Mutating a nanobody against a beta-lactamase hydrolase-like protein

The target is a beta-lactamase hydrolase-like, phosphatase-like domain-containing protein from Pseudomonadota, and the sequence may be just one domain of it: MAILKLDEHLYISPQLTKADAEQIAQLGIKTVICNRPDREEESQPDFAQIKQWLEQAGVTGFHHQPVTARDIQKHDVETFRQLIGQAEYPVLAYCRTGTRCSLLWGFRRAAEGMPVDEIIRRAQAAGVNLENFRERLDNARV

The binder is a nanobody (VHH) of 113 residues, which starts as: EVQLVESGGGVVQPGGSLRLSCVASRITFPIKYMAWYRQTPGNQRDWLATINLGGFTAYADSVKGRFTVSRDNAKNTVYLQMNSLRPEDTALYYCRDDLRKYWGQGTLVTVSS

Computed backbone of the complex, before any changes:
């Protein structure tokens, strides 16, 4: 089971498939955010296909905010925060491995004052190893 | 250069409440991240809560829902409201300028019947 809770009202996951729809319905997910560009892999369901499958699971909010981990900027973090702040809860964010959505979340929490050790611990509990991003997370606190 | 002084510690029964204060002095601009930590004998200092200059907060799981951090920027003061206290909350409580890594001297909280 790859859909795991990262924060209050926020779940993260690797790439979603049709098979995830039952769990998404059971969790009562109302909003899905995709942080993965379409066509990163030939077999990847694109966001439009994910939307089609998950509308049938009760999801009513869909947002595509593609990023790459290397290129995440402050405005990307602010966009992600605004999407979550205005969303119907709970929210599920996904990318290829969960790393990009966890980073967007982590940069916001760092700027809010959460210690980087705690950010990394919470991400790990949700299945994502952010240790290699420690310096970038530290820099978000300034 | 910055000086942090905690106050408000004391003895309280389980289930009780206390409010800690931390006053910052010798500063030239507002402190961006004010944090509370606590320490029991023989252990490292544990992070509890942080409040940033904009008023956003973060809490450790062990205190979320029971403790509230707030700040009064006009007085350069941060507060920790502690409710529903338990014997395991007994510790020396510190405030910290969490960006510059300056510590206060600590204030003792004892939760005991």
């Amino acid at each position: 089971m790859a859909i795991l809770k990262l924060d209050e009202h926020l779940y993260i996951s690797p790439q979603l498939t049709k098979a995830d729809a039952e769990q998404i319905a059971q969790l009562g997910i109302k909003t899905v955010i995709c942080n993965r560009p379409d066509r990163e892999e030939e077999s990847q369901p694109d966001f439009a296909q994910i939307k089609q499958w998950l509308e049938q699971a009760g999801v009513t909010g869909f947002h595509h905010q593609p990023v790459t981990a290397r290129d995440i900027q402050k405005h990307d973090v602010e966009t992600f925060r605004q999407l979550i702040g205005q969303a119907e809860y709970p929210v599920l964010a996904y990318c290829r491995t969960g790393t990009r959505c966890s980073l967007l979340w982590g940069f916001r929490r760092a700027a809010e004052g959460m210690p980087v050790d705690e950010i990394i611990r919470r991400a790990q509990a949700a299945g994502v190893n952010l240790e290699n991003f420690r310096e970038r997370l530290d820099n978000a606190r300034v | 250069e910055v000086q942090l002084v905690e106050s408000g510690g004391g003895v309280v029964q389980p289930g009780g409440s206390l409010r800690l204060s931390c006053v910052a002095s010798r500063i030239t601009f507002p402190i961006k991240y004010m944090a509370w930590y606590r320490q029991t004998p023989g252990n490292q200092r544990d992070w509890l809560a942080t409040i940033n200059l904009g008023g956003f907060t973060a809490y450790a799981d062990s205190v979320k829902g029971r403790f509230t951090v707030s700040r009064d920027n006009a007085k350069n003061t941060v507060y920790l409201q502690m409710n529903s206290l338990r014997p395991e909350d007994t510790a020396l409580y510190y405030c910290r300028d969490d960006l510059r890594k300056y510590w206060g001297q600590g204030t003792l909280v004892t939760v005991s019947s």

The site centres on the end of a target helix, R109 to E112, and the loop that follows, G113 to P115. Nearby are the helical residues E118, R121 and R122, and the end of the chain, R141 and V142. Residues are numbered sequentially along each chain, without an antibody numbering scheme.

In the starting design, the binder's CDR1 residues K32 and Y33 hydrogen-bond to the target's backbone. From CDR2, T50, N52, F56 and A58 line the target's A111 to M114, and Y59 reaches R122. Framework W47 rests against the target's P115 and E118. Framework D61 forms salt bridges with the target's R121 and R122, and CDR3's D98 forms one with R141.

Every structure and binding effect here comes from computation, and none has been measured. Each variant is made from the baseline, the best design so far, and compared with it. Mutations always refer to the binder.

1. L99F, in CDR3, is predicted to impair binding. Neither leucine nor phenylalanine makes lasting contact with the target here, so the contacts do not explain the loss. The baseline keeps L99.

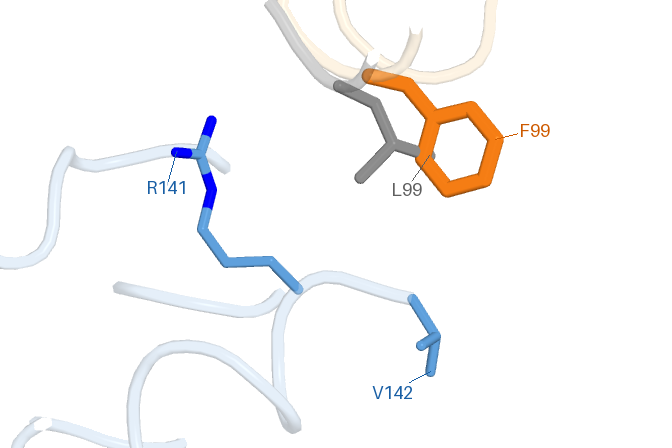
L99F near the target's R141 and V142, with the old side chain in gray, the new one in orange and target residues in blue. Dashes in these pictures mark polar contacts in a single prediction; the text counts only contacts that most of the models share.

2. Y33F, in CDR1, is expected to enhance affinity. Tyrosine lies against the target's A111, G113 and R141 and hydrogen-bonds to the backbone of A111 and R141. Phenylalanine gives up those bonds but keeps the packing and extends it to E112, while the binder's K32 gains a hydrogen bond to the R141 backbone. The ring seems to matter more than the hydroxyl, perhaps because a hydroxyl must shed water to enter an interface and its new bonds may not repay that cost. Y33F joins the baseline.

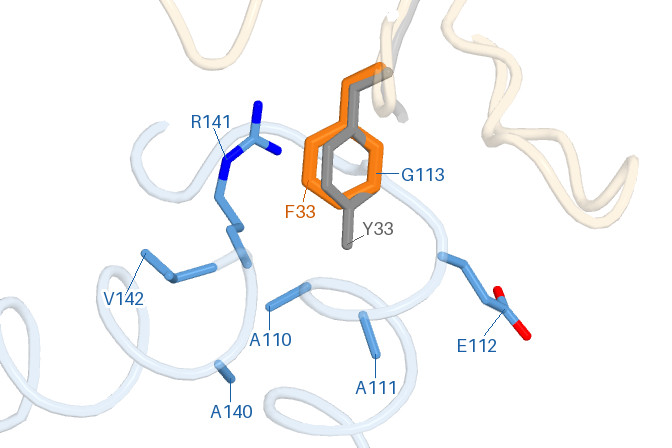
Y33F beside target residues A110 to G113 and A140 to V142.

3. T50S+D98N is predicted to impair binding severely, and no reliable bound arrangement emerges. In the baseline, CDR2's T50 sits against the target's G113 and CDR3's D98 pairs with R141. Serine removes a methyl group, and asparagine removes the charge needed for a salt bridge. Both changes look modest, and this variant cannot tell us which does the damage. Neither is kept.

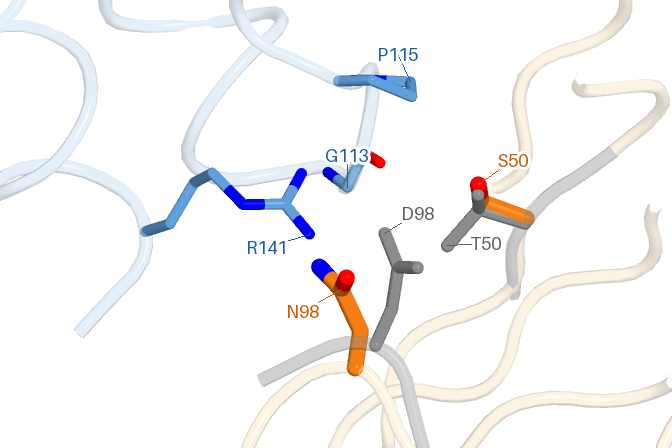
T50S+D98N laid onto the earlier design's pose, with the target's G113, P115 and R141.

4. With F56R, in CDR2, affinity is expected to fall. Phenylalanine leans on the target's E112. Arginine keeps that contact and adds a salt bridge, and the binder's K32 comes to touch V142. However, the new positive charge also lies close to the target's R81, and repulsion there may outweigh the gain. A charged side chain has to suit all its neighbours. F56 stays.

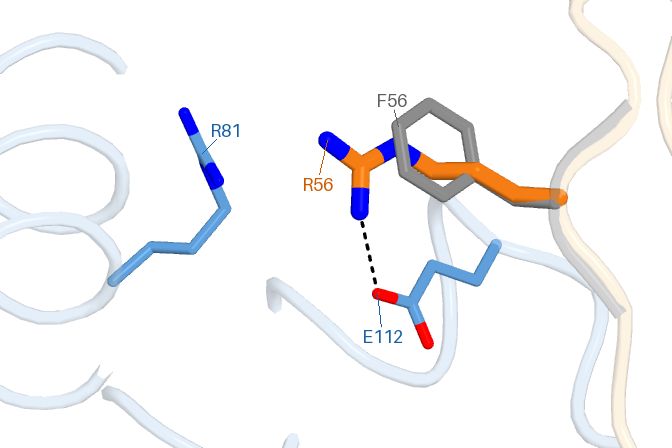
F56R with the target's R81 and E112.

5. A58L, also in CDR2, is predicted to improve binding. Alanine touches only the target's M114, whereas leucine spreads across E112, G113 and M114, probably filling space that was left open. In CDR3, D98 gains a backbone hydrogen bond to the target's R141, and L99 settles against the same residue. The gain comes even though F33 loses touch with the target's A111 and D61 loses its salt bridges to R121 and R122, which suggests that close packing is worth more than those ion pairs. The baseline is now Y33F+A58L.

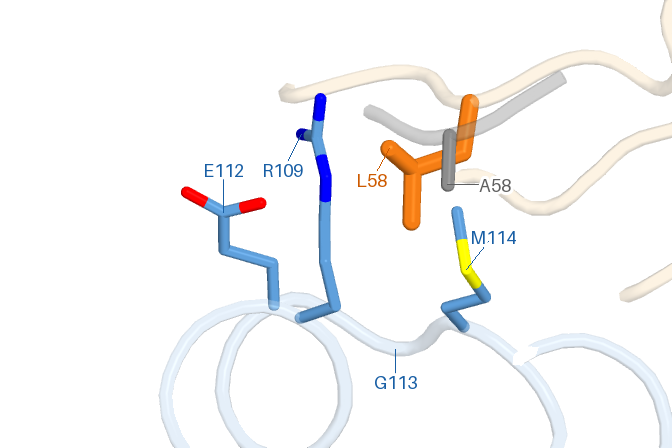
A58L with the target's R109, E112, G113 and M114.

6. F33G+Y59Q is expected to reduce affinity sharply, leaving the complex without a trustworthy model. Glycine removes the ring that covers the target's E112, G113 and R141. Glutamine replaces the CDR2 tyrosine whose backbone hydrogen-bonds to the target's R122. The missing ring is a plausible cause, but the effects of the two mutations cannot be separated. The baseline stands.

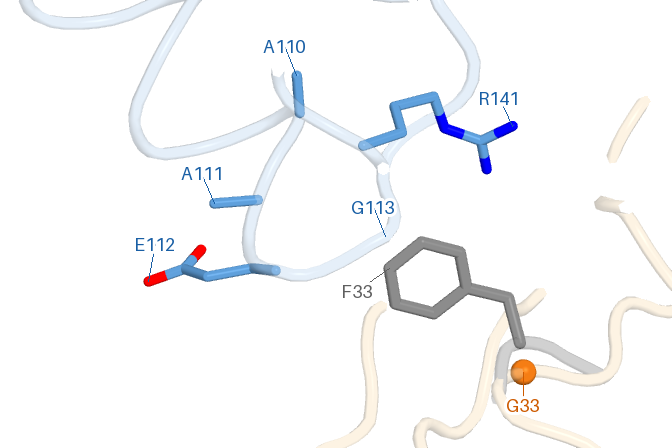
F33G laid onto the earlier design's pose, with the target's A110 to G113 and R141.

7. For Y59D+D98E, the prediction is severely impaired binding. D59 keeps the backbone bond to the target's R122. E98, longer than aspartate by a methylene, still forms a salt bridge with the target's R141 and lies against it, but loses the backbone hydrogen bond. The binder's K32 and F33 also lose their hold on R141. New bonds from T50 to the target's G113 backbone and from D61 to R121 and R122 do not compensate. A poorer fit around R141 may contribute, as may the loss of the tyrosine. Both mutations are dropped.

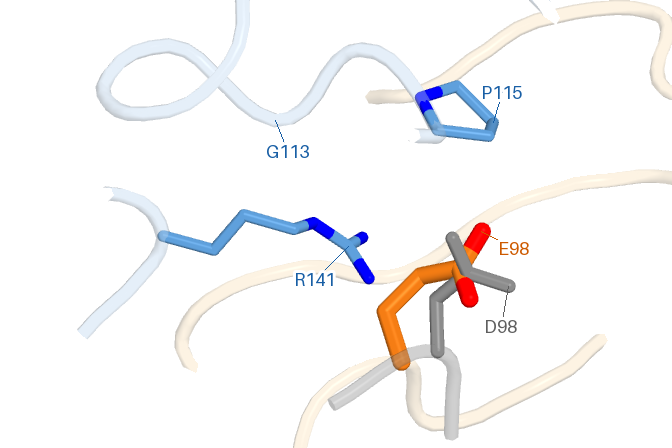
D98E with the target's G113, P115 and R141.

8. F33L is predicted to impair binding. Where phenylalanine spans the target's E112, G113 and R141, leucine reaches only G113. The binder's K32 loses its bond to the R141 backbone, and framework K64 loses a salt bridge to the target's E8, although K101 gains one with the target's D138. Being hydrophobic is apparently not enough at position 33, where a broad, flat ring covers more of the surface. F33 is retained.

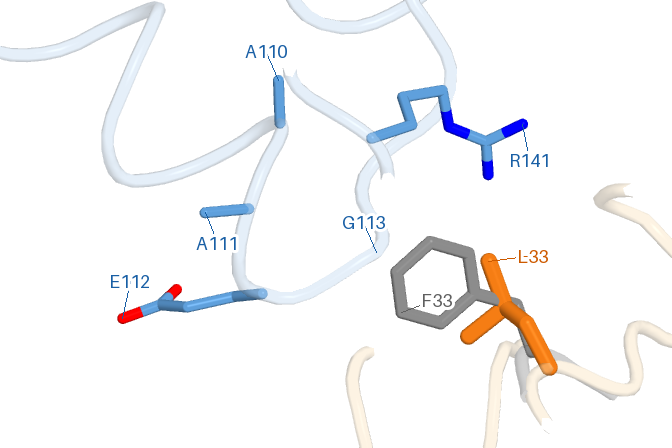
F33L with the target's A110 to G113 and R141.

9. F56I+D98E is expected to reduce affinity. Isoleucine preserves the contact with the target's E112. As in variant 7, E98 keeps the salt bridge to the target's R141 but loses the backbone bond, and K32 lets go of R141 too. L99 also leaves the target's V142, while T50 gains a bond to the G113 backbone and D61 pairs with R121. The recurring disturbance around R141 points to D98E, though it is not tested alone. The baseline does not change.

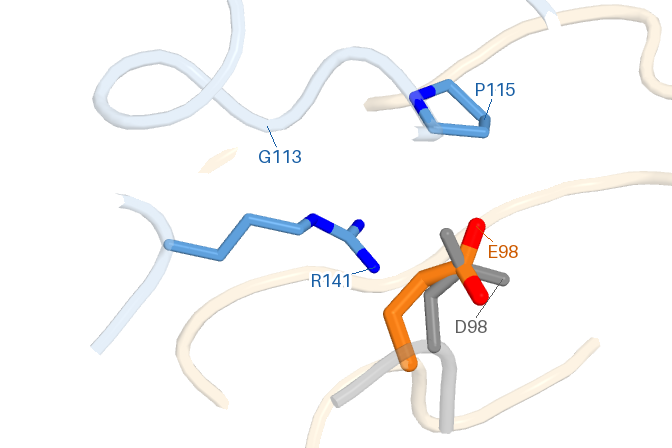
D98E shown against target residues G113, P115 and R141.

10. A large drop in affinity is expected from F33S, for which no dependable docked structure is found. Serine is small and polar, and cannot replace the ring's contact with the target's E112, G113 and R141. This single mutation strengthens the lesson of variant 8 and suggests that F33G could have been enough to undo variant 6. F33 stays again.

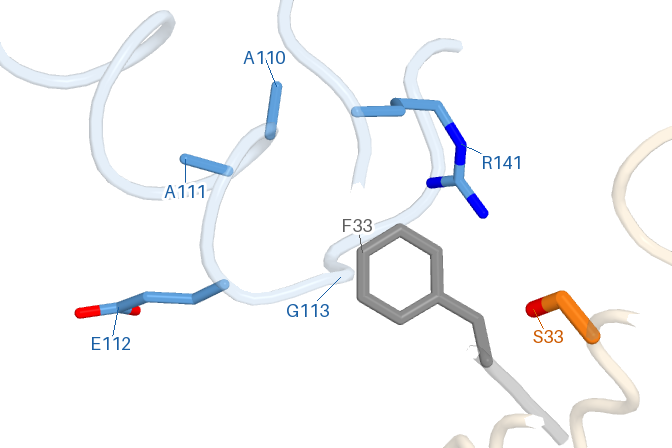
F33S laid onto the earlier design's pose, with the target's A110 to G113 and R141.

11. F56I+T57E, a pair of neighbours in CDR2, is predicted to improve binding. I56 rests on the target's E112 as phenylalanine did, and position 57 has no stable target contact before or after. The gains appear elsewhere: N52 hydrogen-bonds to the E112 backbone, and D61 recovers its salt bridge to the target's R121. The pair may subtly reseat CDR2, but neither mutation can be credited alone. The result does show that I56 can be accommodated, adding to the suspicion of D98E in variant 9. Both mutations enter the baseline.

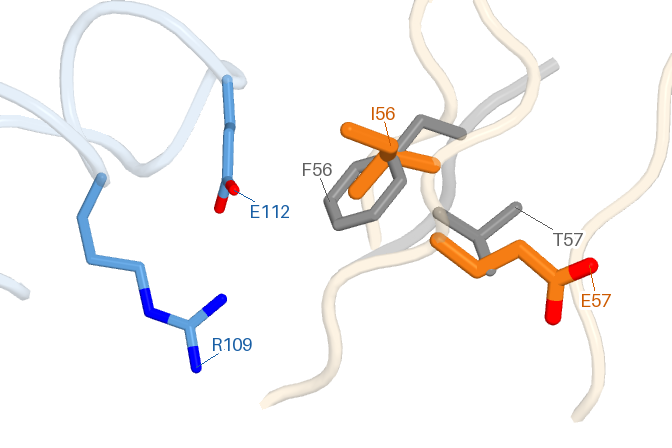
F56I+T57E with the target's R109 and E112.

12. F33L+L58W is expected to reduce affinity greatly. L33 again touches only the target's G113, and K32 again loses its bond to R141. W58 covers the same target residues as leucine, E112 to M114, but the binder's T50 comes away from G113 and I56 from E112. Tryptophan may be bulky enough to lift its neighbours off the surface, adding to the penalty seen for F33L alone. Neither is carried forward.

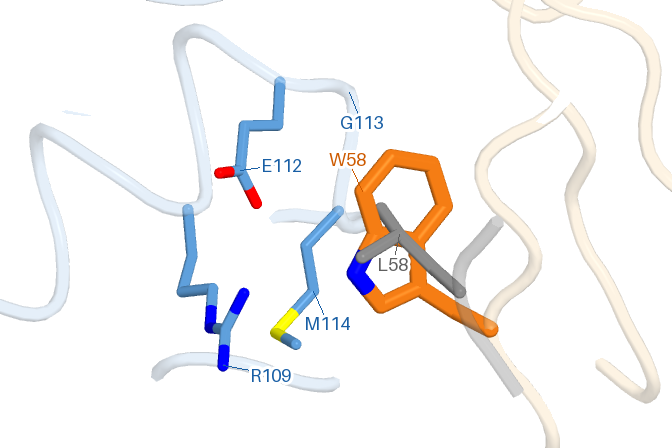
L58W with the target's R109, E112, G113 and M114.

13. Y59G is predicted to impair binding severely. The backbone hydrogen bond to the target's R122 survives, so the contacts offer no explanation. Tyrosine may support the nanobody's own structure beside CDR2, which would fit the poor showing of the variants with glutamine or aspartate here. The baseline keeps Y59.

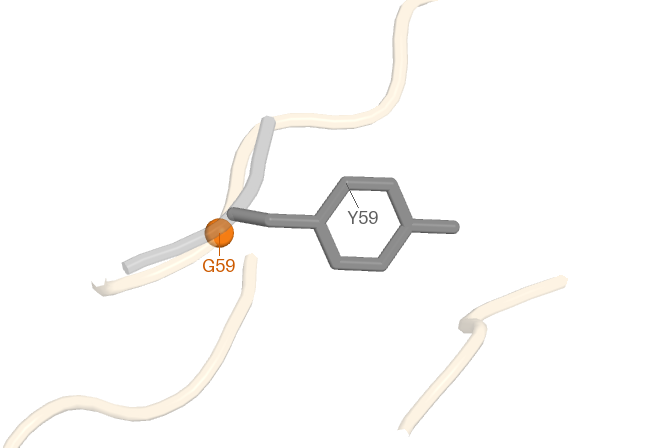
Y59G, with no target residue close enough to be drawn.

14. With N52R+L58R, both in CDR2, a steep reduction in affinity is expected. R52 hydrogen-bonds to the backbone of the target's A111 instead of E112. R58 forms a salt bridge with E112, but gives up leucine's contact with G113 and M114 and approaches the target's positive R109. T50 gains a bond to the G113 backbone, while F33 loses E112, Y59 loses R122 and D61 loses R121. As in variant 4, an arginine that pairs with E112 also meets a target arginine, though here R52 may share the blame. Both are discarded.

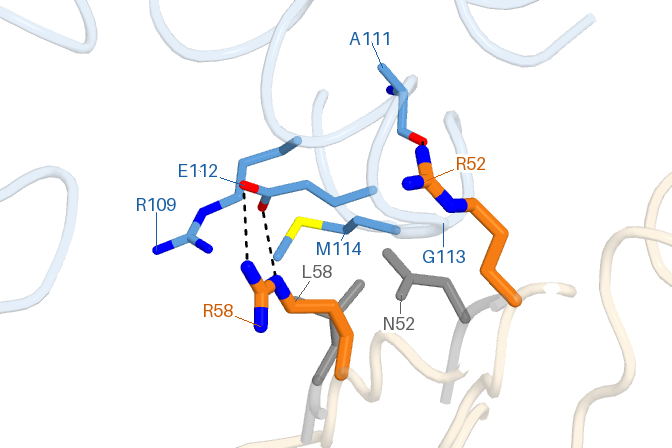
N52R+L58R with the target's R109 and A111 to M114.

15. F33M+D98Q is predicted to impair binding badly. Methionine touches the target's A111 and G113 but misses E112 and R141. Neutral Q98 loses both the salt bridge and the backbone bond to R141, and only grazes the target's G113 and P115. K32 releases R141 as well, although T50 gains a bond to the G113 backbone. Together the mutations strip away much of the hold on R141, the likely reason for the loss. The baseline is unchanged.

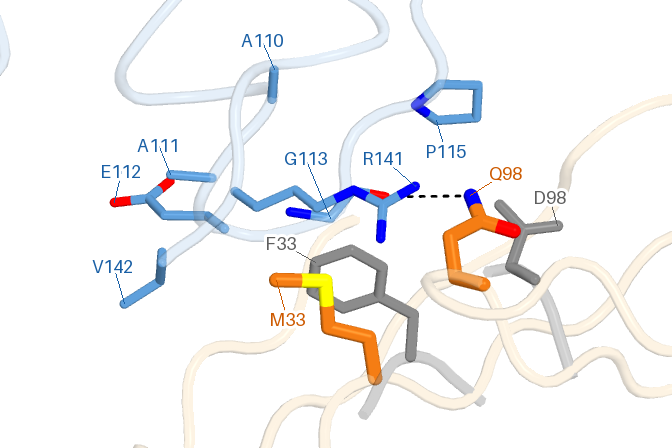
F33M+D98Q with the target's A110 to G113, P115, R141 and V142.

The best design overall is variant 11, which carries Y33F+F56I+T57E+A58L. Its interface is modelled with confidence, and its predicted binding is far better than that of the starting design.

Final sequence: EVQLVESGGGVVQPGGSLRLSCVASRITFPIKFMAWYRQTPGNQRDWLATINLGGIELYADSVKGRFTVSRDNAKNTVYLQMNSLRPEDTALYYCRDDLRKYWGQGTLVTVSS

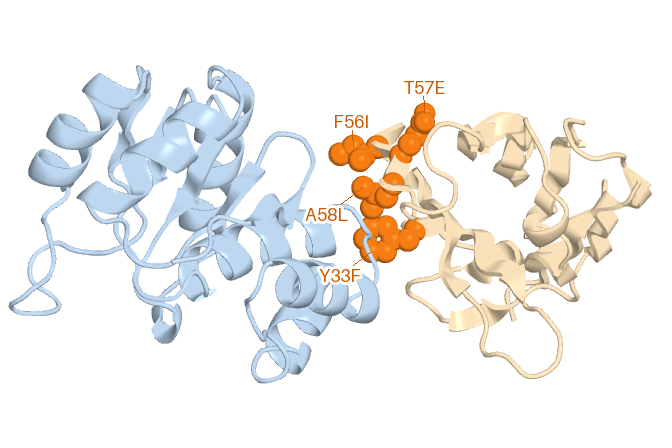
The whole final complex, with the target in pale blue, the binder in pale orange and side chains that differ from the start as orange spheres.

The predictions favor a binder that closely covers the target's E112 to M114 while holding R141. At binder position 33 they favor phenylalanine, whose ring spans both regions, over tyrosine, leucine or serine. Position 58 does best with leucine, a medium-sized nonpolar side chain. Position 56 accommodates phenylalanine or isoleucine against E112, the latter favored together with E57. At position 98, the short, negatively charged aspartate appears to suit R141, since every variant replacing it fares worse, though always alongside another mutation. The binder's K32 and L99 complete that end of the interface, while W47, T50, N52, D61 and K64 supply the surrounding contacts.

The predictions argue against shrinking position 33, replacing Y59, putting phenylalanine at 99 and probably putting tryptophan at 58. They also discourage reaching for the target's E112 with arginine, because its R81 and R109 are close by. Extra hydrogen bonds and salt bridges turn up in several variants predicted to bind less well, so judge each one by the packing and neighbouring charges that come with it.